A minibinder for 5-hydroxyisourate hydrolase

The target was 5-hydroxyisourate hydrolase from Actinomycetes, an enzyme of uric acid breakdown. Its site comprised several strands bearing nonpolar side chains and histidines, flanked by a short turn and the C-terminal tail.

Target sequence: MPHLTTHVLDAGSGRPAAGVGVTLRTAAGEVLATGETDADGRTGLGPDVLPRGDLELRFDTGAYHRASGTPTFHPYVVVAFSVTGTGHLHVPLLLSPFAYSTYRGS

Starting binder, 91 residues: SREAEERFRQDLERIKRELSKDYSSVKLDFDPAKFVAFLVVKVDDKSYAFKIQRLADGTFSATLLYPGGKPVEIDRVLKDADAVIAYVRSQ

Co-folded model of the target and the binder:
């Protein structure tokens, strides 16, 4: 089971957001993993053990919206979060062209 | 508590099941232990997205977001799952 998972739901289309590029980085800029959401808007990322500290999950939402000709305020979305333990992390994204929301799951 | 988490999970599954009778697509992403969910529904060419939270007193907070760049940040405190279903249907 990947230590980090995400799920992108497209509020504009009402469907999962497939084909969204996702990058996991350390706060210092080291890329730990990359991925792309599947047909259900999901992907799992990262090494078996995430480093402790602050990480960033970057969603290439601008490219996603451009592929459908959808204007957007957000060229991409970055969700920063802190890793304090070894448990699984779920970082979903509810995406629309001019807003987004997230929460920490497990 | 684990009882509250299980009740939230059950409420969300019921919300999804009941709304699926009216909407061509009902998608959930949720974590019962965090008492939060994303709900996205679609009918015809329109979709609606909500953030659902269970509050400490057992009621729900729902925030409606609209696609197309004008989010409607209308928070409602809703008594129970039936009220959530009714609120979604009224949109």
């Amino acid at each position: 089971m990947p230590h980090l998972t995400t799920h992108v739901l497209d509020a504009g289309s009402g469907r999962p957001a497939a084909g969204v590029g996702v990058t996991l980085r350390t706060a210092a800029g080291e890329v730990l993993a990359t991925g792309e959401t599947d047909a259900d808007g999901r992907t799992g990322l990262g090494p078996d053990v995430l480093p402790r500290g602050d990480l960033e999950l970057r969603f290439d939402t601008g490219a996603y919206h451009r592929a459908s000709g959808t204007p957007t305020f957000h060229p991409y979305v970055v969700v920063a979060f802190s890793v304090t333990g070894t448990g699984h992390l779920h970082v979903p994204l509810l995406l629309s062209p001019f807003a987004y929301s997230t929460y920490r799951g497990s | 508590s684990r009882e509250a988490e299980e009740r939230f999970r059950q409420d969300l599954e019921r919300i999804k099941r009941e709304l699926s009778k009216d909407y061509s697509s009902v998608k959930l992403d949720f974590d019962p232990a965090k008492f939060v969910a994303f709900l996205v529904v679609k009918v015809d060419d329109k979709s609606y997205a909500f953030k659902i939270q269970r509050l400490a007193d057992g009621t729900f907070s729902a925030t409606l977001l609209y696609p197309g760049g004008k989010p409607v940040e209308i928070d409602r405190v809703l008594k129970d799952a039936d009220a959530v279903i009714a609120y979604v249907r009224s949109q």

All structures and binding effects described here were computed, not measured.

On the starting binder's first strand, Asp29 hydrogen-bonded to target His7, His90 and Tyr103, while the main chain at positions 29 and 30 also bonded to Tyr103. Binder Phe38, on the second strand, lay against target Pro92, Leu94 and Ser101 through Tyr103. Binder Lys42 and Ser47 reached the backbone of the target's turn, from Ala11 to Ser13. Each variant was made from the best design so far, called the parent sequence, and its edits were kept only if it ranked higher.

With Phe38→Tyr and Tyr66→Lys, the binder was predicted to hold the target more weakly. No reliable pose emerged. The added hydroxyl may have suited the largely nonpolar surroundings of binder Phe38 poorly, but its effect could not be separated from that of replacing loop residue Tyr66, which had only grazed target Ser96.

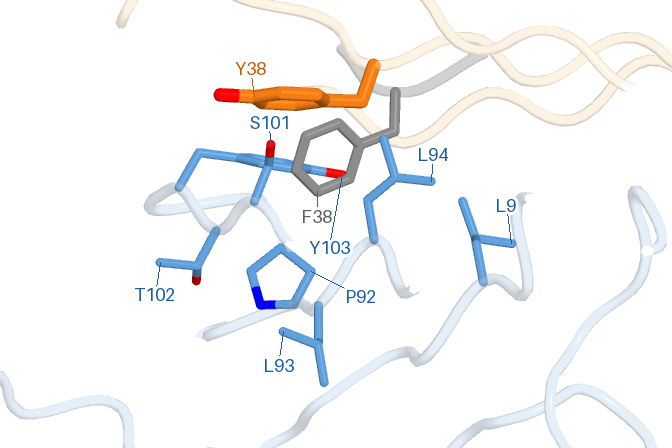
Phe38→Tyr, with the old side chain gray, the new one orange, and target residues including Pro92, Leu94 and Tyr103 blue. The close-ups each come from a single predicted structure, whose polar contacts are dashed; the text counts only contacts that most of the models share.

The form carrying Asp31→Arg, Ala49→Val and Gly69→Val performed worse than the parent sequence in the prediction and could not be placed with confidence. Binder Asp31 had hydrogen-bonded to target Ser106, Ala49 had rested on target Leu94, and Gly69 had brushed target Phe98. Any of the edits could have been responsible.

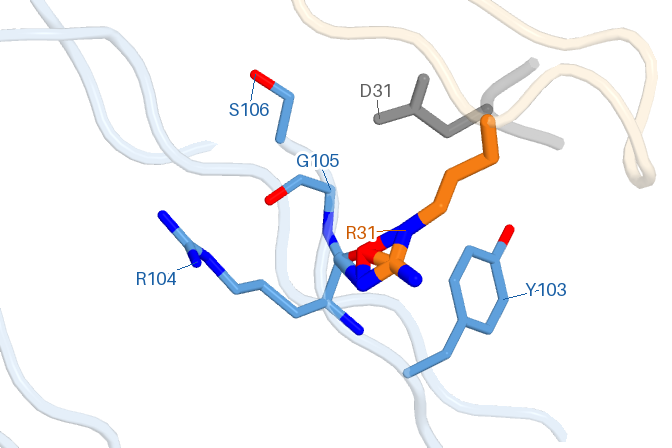
Asp31→Arg beside target Tyr103, Arg104, Gly105 and Ser106.

The binder with Leu28→Phe, Ser47→Tyr and Gly68→Asp was expected to bind less avidly than the parent sequence. Its pose was uncertain. Of the residues replaced, only third-strand Ser47 had made substantial contact, bonding to the backbone of target Ala11 and Gly12, so a bulky ring there was a plausible but unproven cause.

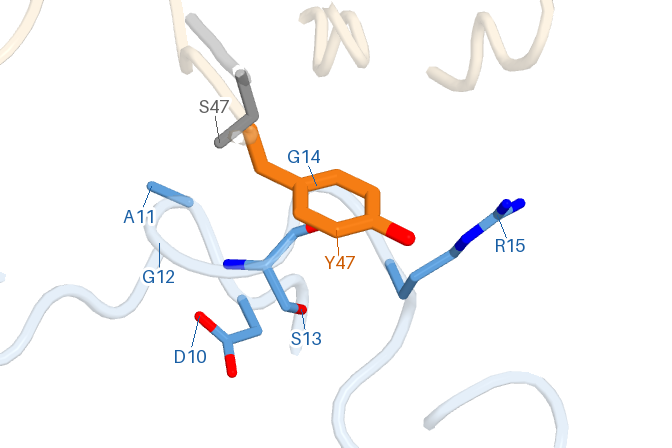
Ser47→Tyr, overlaid on the parent's pose, near target Ala11, Gly12 and Ser13.

Variant Ala49→Phe was classed as lowering predicted affinity and gave no dependable complex. The alanine's methyl group, on the binder's third strand, had already touched target Leu94, probably leaving too little room for a phenyl ring.

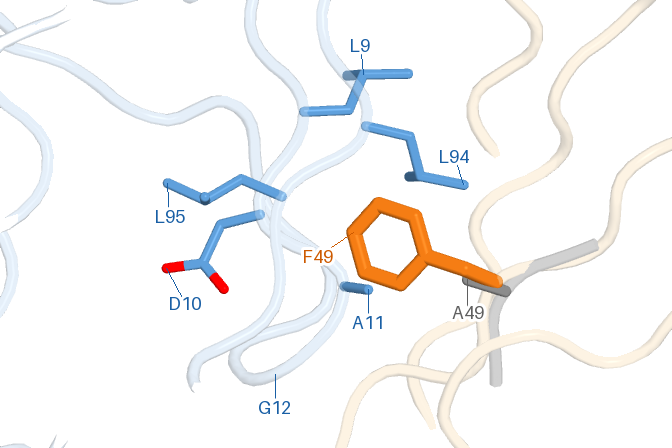
Ala49→Phe, overlaid on the parent's pose, near target Ala11 and Leu94.

With Ser47→Glu, the modelled hold on the target was weaker, and the binder's placement was unresolved. A serine hydroxyl can donate a hydrogen bond to a backbone carbonyl at close range. Glutamate is longer and ordinarily only accepts such bonds, which likely made it a poor partner for the target's turn.

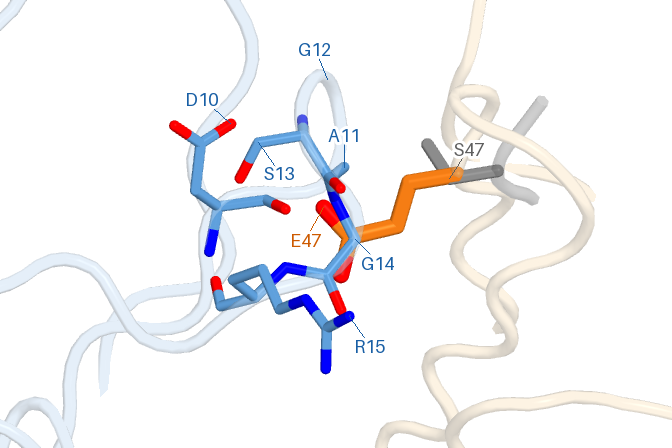
Ser47→Glu, overlaid on the parent's pose, beside target Asp10 through Arg15.

The Asp29→Phe form was computed to perform worse than the parent sequence, with no trustworthy pose. Phenylalanine could not reproduce the carboxylate's hydrogen bonds to target His7, His90 and Tyr103, and their loss, perhaps with crowding, was the likely cause.

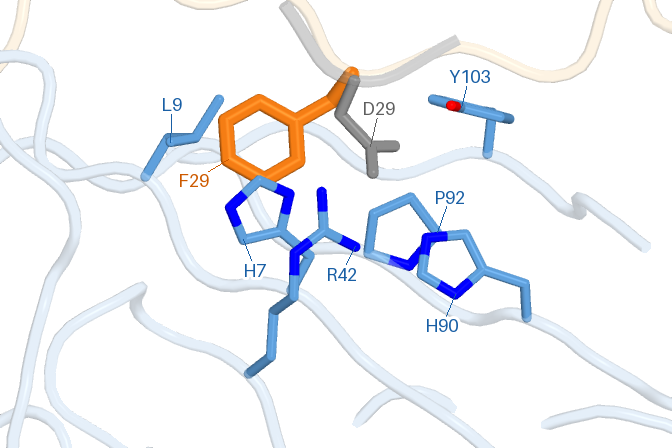
Asp29→Phe, overlaid on the parent's pose, among target His7, His90 and Tyr103.

The binder with Lys27→Val and Val36→Met was predicted to bind more avidly than the parent sequence, and both edits were kept. On the first strand, Lys27 had touched target Pro16, whereas valine also reached target Leu9. On the second, methionine lay against target Tyr103 as its predecessor had. Valine favors strands and plausibly suited the nonpolar Leu9 and Pro16 patch, although neither edit was tried alone.

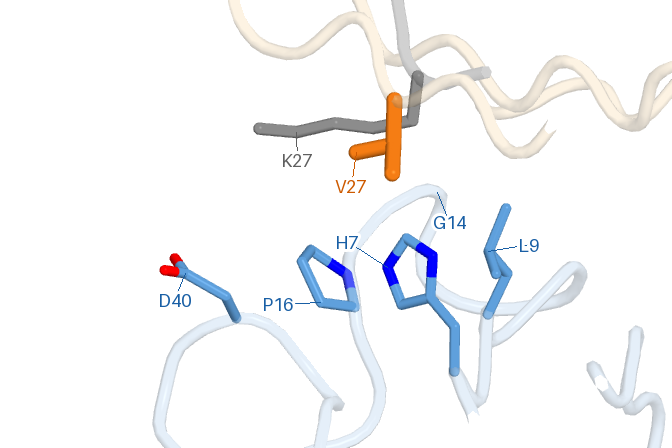
Lys27→Val beside target His7, Leu9 and Pro16.

Variant Tyr66→Lys was computed to be affinity-lowering. In the new parent sequence, this loop tyrosine lay against target Leu94, Ser96, Ala99 and Tyr100, and hydrogen-bonded to Ser101 and the Tyr100 backbone. Lysine made no lasting contact, suggesting that a flexible, charged chain could not stand in for the ring and its hydroxyl.

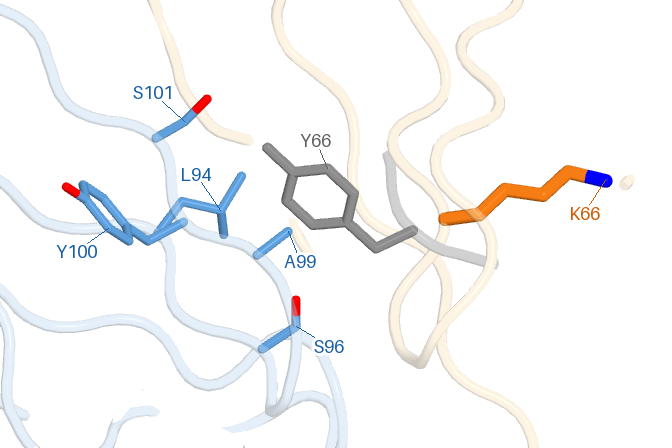
Tyr66→Lys near target Leu94, Ser96, Ala99, Tyr100 and Ser101.

Adopting Met36→Val and Phe38→Gln was predicted to loosen the hold on the target. Valine still met target Tyr103, but glutamine retained only Leu94 and Tyr103 of the ring's target partners, and binder Asp29 lost its backbone bond to Tyr103. Reduced aromatic packing seemed the likelier cause, though the reversion at position 36 may have contributed.

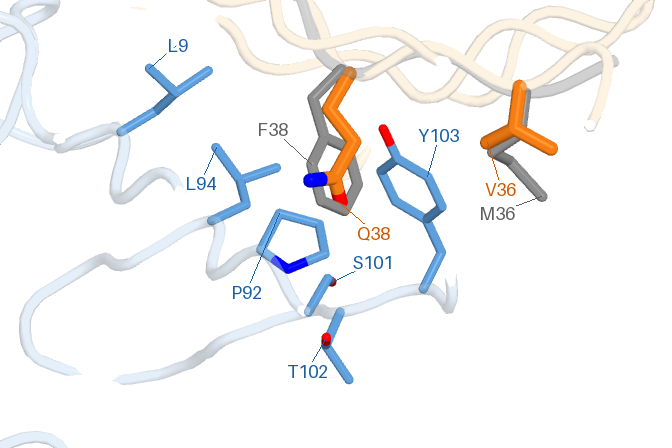
Phe38→Gln and Met36→Val with target Pro92, Leu94 and Tyr103.

The form with Ser25→Trp and Leu28→Thr fared worse than the parent sequence in the model. On the first strand, tryptophan exchanged the serine's hydrogen bond to the target Gly14 backbone for contact with target Arg15, while position 28 stayed marginal. Binder Tyr66 also lost its contact with target Ala99 and its bond to Ser101. The new packing apparently did not repay the losses.

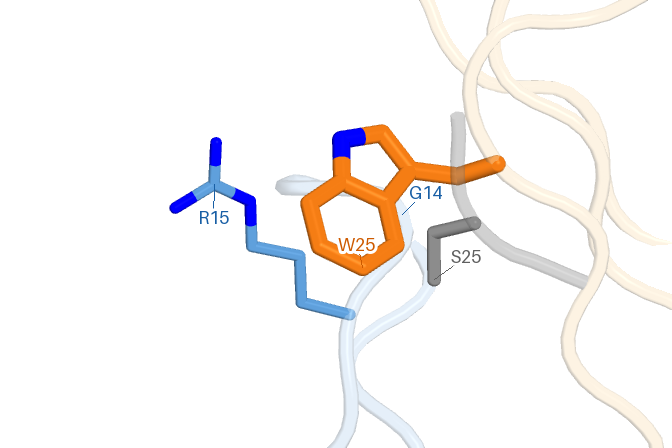
Ser25→Trp beside target Gly14 and Arg15.

The binder with Lys42→Ala and Ser47→Asp was expected to bind far less avidly than the parent sequence. No credible pose was found. Second-strand Lys42 had bonded to the backbone of target Ser13, and Ser47 to that of target Ala11 and Gly12, so together the edits may have released the turn.

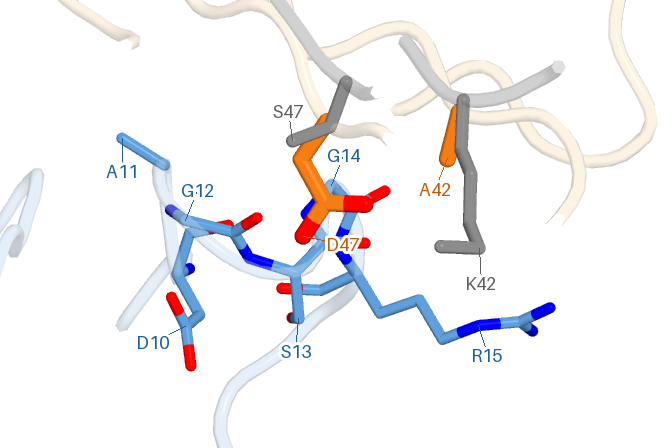
Ser47→Asp and Lys42→Ala, overlaid on the parent's pose, near target Ala11 through Ser13.

Variant Leu65→Thr roughly preserved predicted affinity and was not kept. The fourth-strand leucine had only skimmed target Leu94 and Ser101, and threonine still skimmed Leu94. Elsewhere, gains and losses seemed to balance: binder Val40 reached target Ala11, and binder Tyr66 gained target Gly12 while losing Ala99 and its bond to Ser101.

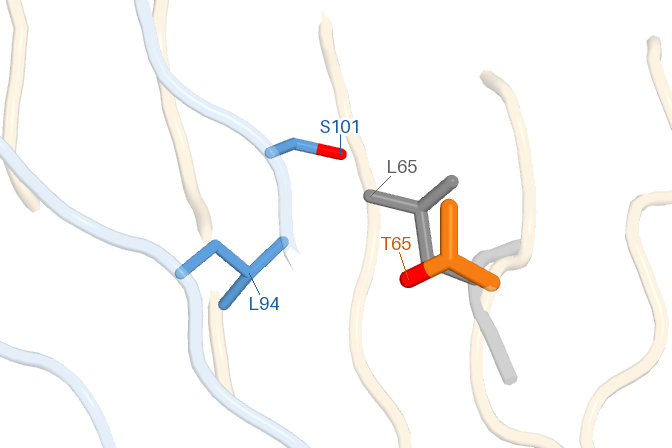
Leu65→Thr near target Leu94 and Ser101.

With Ala49→Val, the target was predicted to be held far more weakly, and the complex became uncertain. Merely adding two methyl groups opposite target Leu94 was costly. Together with the phenylalanine result, this suggested a close fit with room for only a very small side chain.

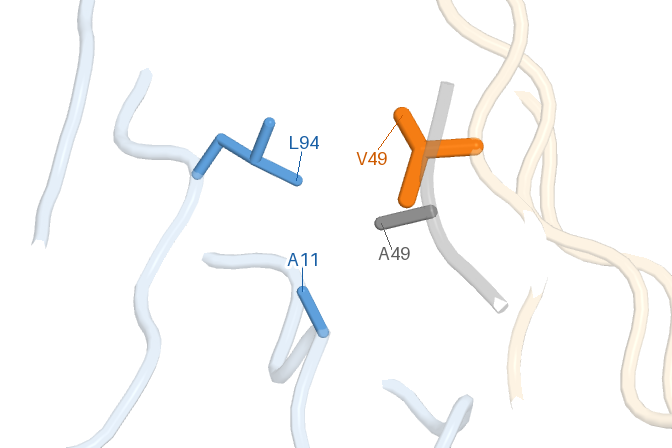
Ala49→Val beside target Ala11 and Leu94.

The Ser25→Val form performed far worse than the parent sequence in the calculation and could not be positioned reliably. Like tryptophan before it, valine added bulk and removed the hydroxyl that had bonded to the target Gly14 backbone. Both results pointed to a need for a small polar residue.

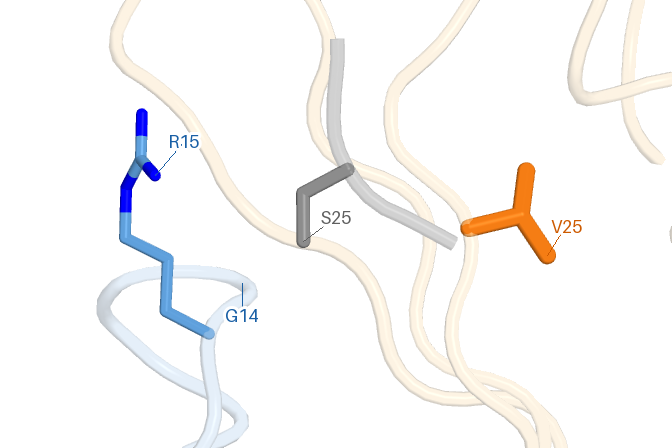
Ser25→Val, overlaid on the parent's pose, beside target Gly14 and Arg15.

The binder with Asp29→Ala, Phe38→Trp and Tyr66→Phe was predicted to bind far less avidly than the parent sequence. The edits removed the carboxylate facing the target histidines, enlarged the ring over target Pro92 and Leu94, and deleted a hydroxyl near target Ser101. With no dependable structure and all three changed at once, the loss could not be apportioned.

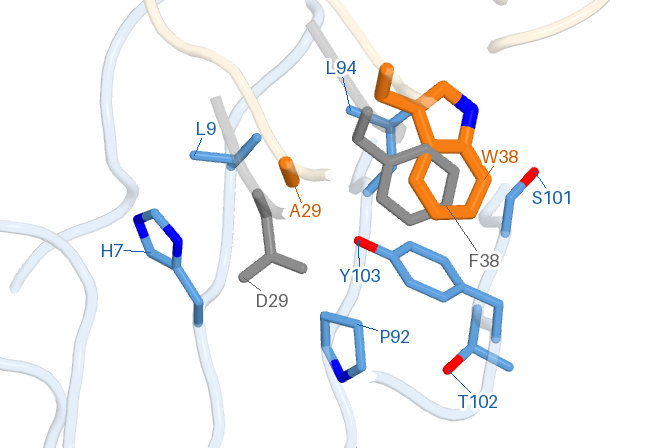
Phe38→Trp and Asp29→Ala among target His7, Pro92, Leu94 and Tyr103.

The variant combining Lys42→Val and Ala49→Leu was classed as greatly lowering predicted affinity. Its binding mode was unresolved. Leucine probably overfilled the space by target Leu94, as other large residues at binder position 49 appeared to, while valine at position 42 had no side-chain donor for the target Ser13 backbone.

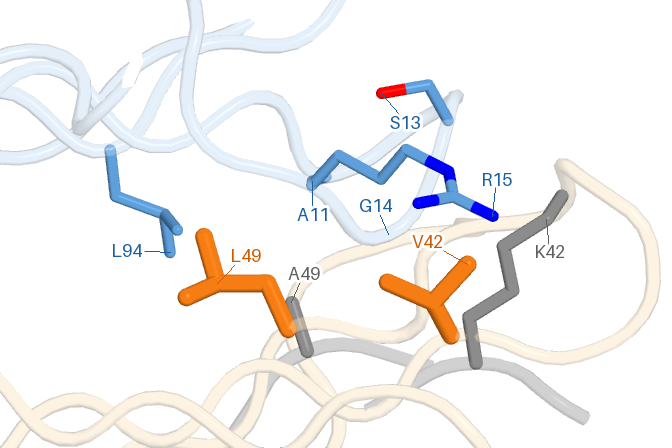
Lys42→Val and Ala49→Leu, overlaid on the parent's pose, with target Ser13 and Leu94.

With Leu28→Thr, Lys34→Arg and Tyr66→Arg, the target was expected to be held about equally tightly, and the parent sequence stayed. Binder Thr28 remained peripheral, and Arg66 gave up the tyrosine's contacts for a glancing touch on target Ser96. However, binder Arg34 settled against target Arg104 and Gly105 despite the like charge, binder Phe38 gained target Leu9 and Leu93, and binder Asp31 gained target Tyr103. This extra packing may have offset the missing tyrosine.

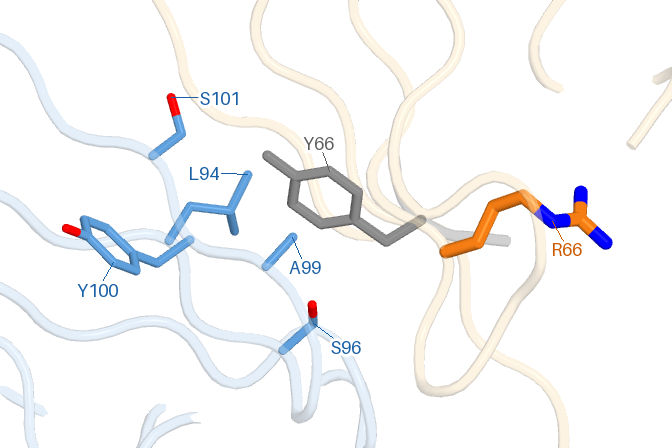
Tyr66→Arg near target Leu94, Ser96 and Ala99 through Ser101.

The Lys42→Arg form was computed to outperform the parent sequence and replaced it. The binder's arginine kept the hydrogen bond to the target Ser13 backbone and also lay against target Gly14 and Arg15, while binder Tyr66 gained target Phe98. The longer side chain, with its flat guanidinium group, apparently added enough contact to outweigh the nearby positive charge of Arg15.

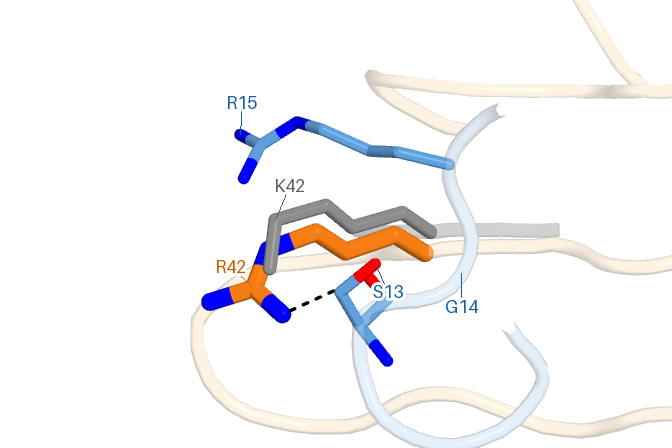
Lys42→Arg beside target Ser13, Gly14 and Arg15.

The binder with Lys34→Glu, Leu65→Lys and Val84→Ile was predicted to bind far more avidly than the parent sequence, and all three edits were kept. Loop residue Lys34 had placed a positive charge beside target Arg104, whereas glutamate formed a salt bridge with it. Binder Lys65 lay against target Leu94, as the leucine by then did, and added a hydrogen bond to target Ser101. Position 84, in the binder's second helix, had no persistent target contact before or after, and binder Ser47 lost its bond to target Ala11. Turning repulsion into attraction was a plausible source of the gain, as was the new hydrogen bond, but no variant isolated either.

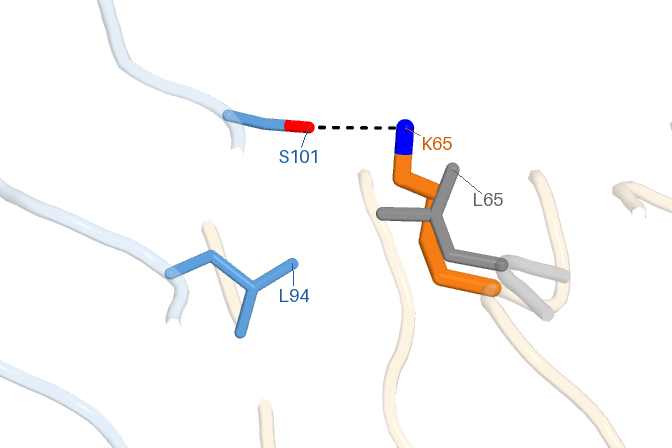
Leu65→Lys beside target Leu94 and Ser101.

This variant was the best overall and was predicted to be far better than the starting binder, with a confidently modelled interface. It carried Lys27→Val, Lys34→Glu, Val36→Met, Lys42→Arg, Leu65→Lys and Val84→Ile.

Final sequence: SREAEERFRQDLERIKRELSKDYSSVVLDFDPAEFMAFLVVRVDDKSYAFKIQRLADGTFSATLKYPGGKPVEIDRVLKDADAIIAYVRSQ

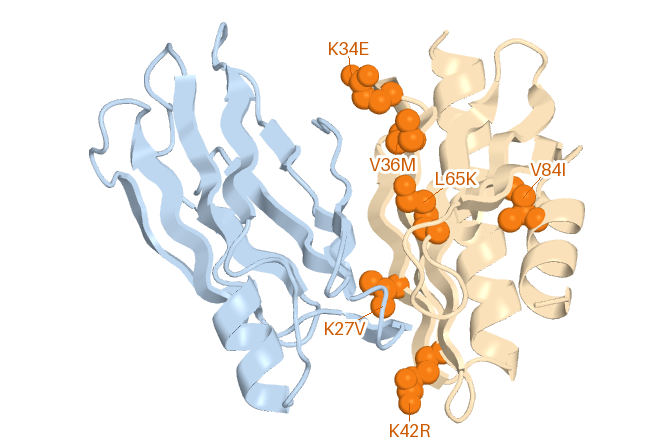
The final complex, with the target pale blue, the binder pale orange, and side chains that differ from the start as orange spheres.

At the center of this site, the predictions favored a binder with aspartate at position 29, bonding to target His7, His90 and Tyr103, and phenylalanine at 38, covering target Pro92 and Leu94, although that ring was never edited alone. Along the target backbone from Ala11 to Gly14, they favored hydrogen-bond donors of suitable reach: serines at binder positions 25 and 47, and arginine over lysine at 42. Position 49 did best as alanine. Tyrosine was preferred to lysine at 66, though arginine was tolerated there alongside other edits.

Around this core, on the evidence of combined edits, the predictions favored nonpolar residues at binder positions 27 and 36, an acid at 34 facing target Arg104, and a lysine at 65 spanning target Leu94 and Ser101. They disfavored added bulk at binder position 49, hydrophobic replacements at 25 and 29, and acidic or large residues at 47.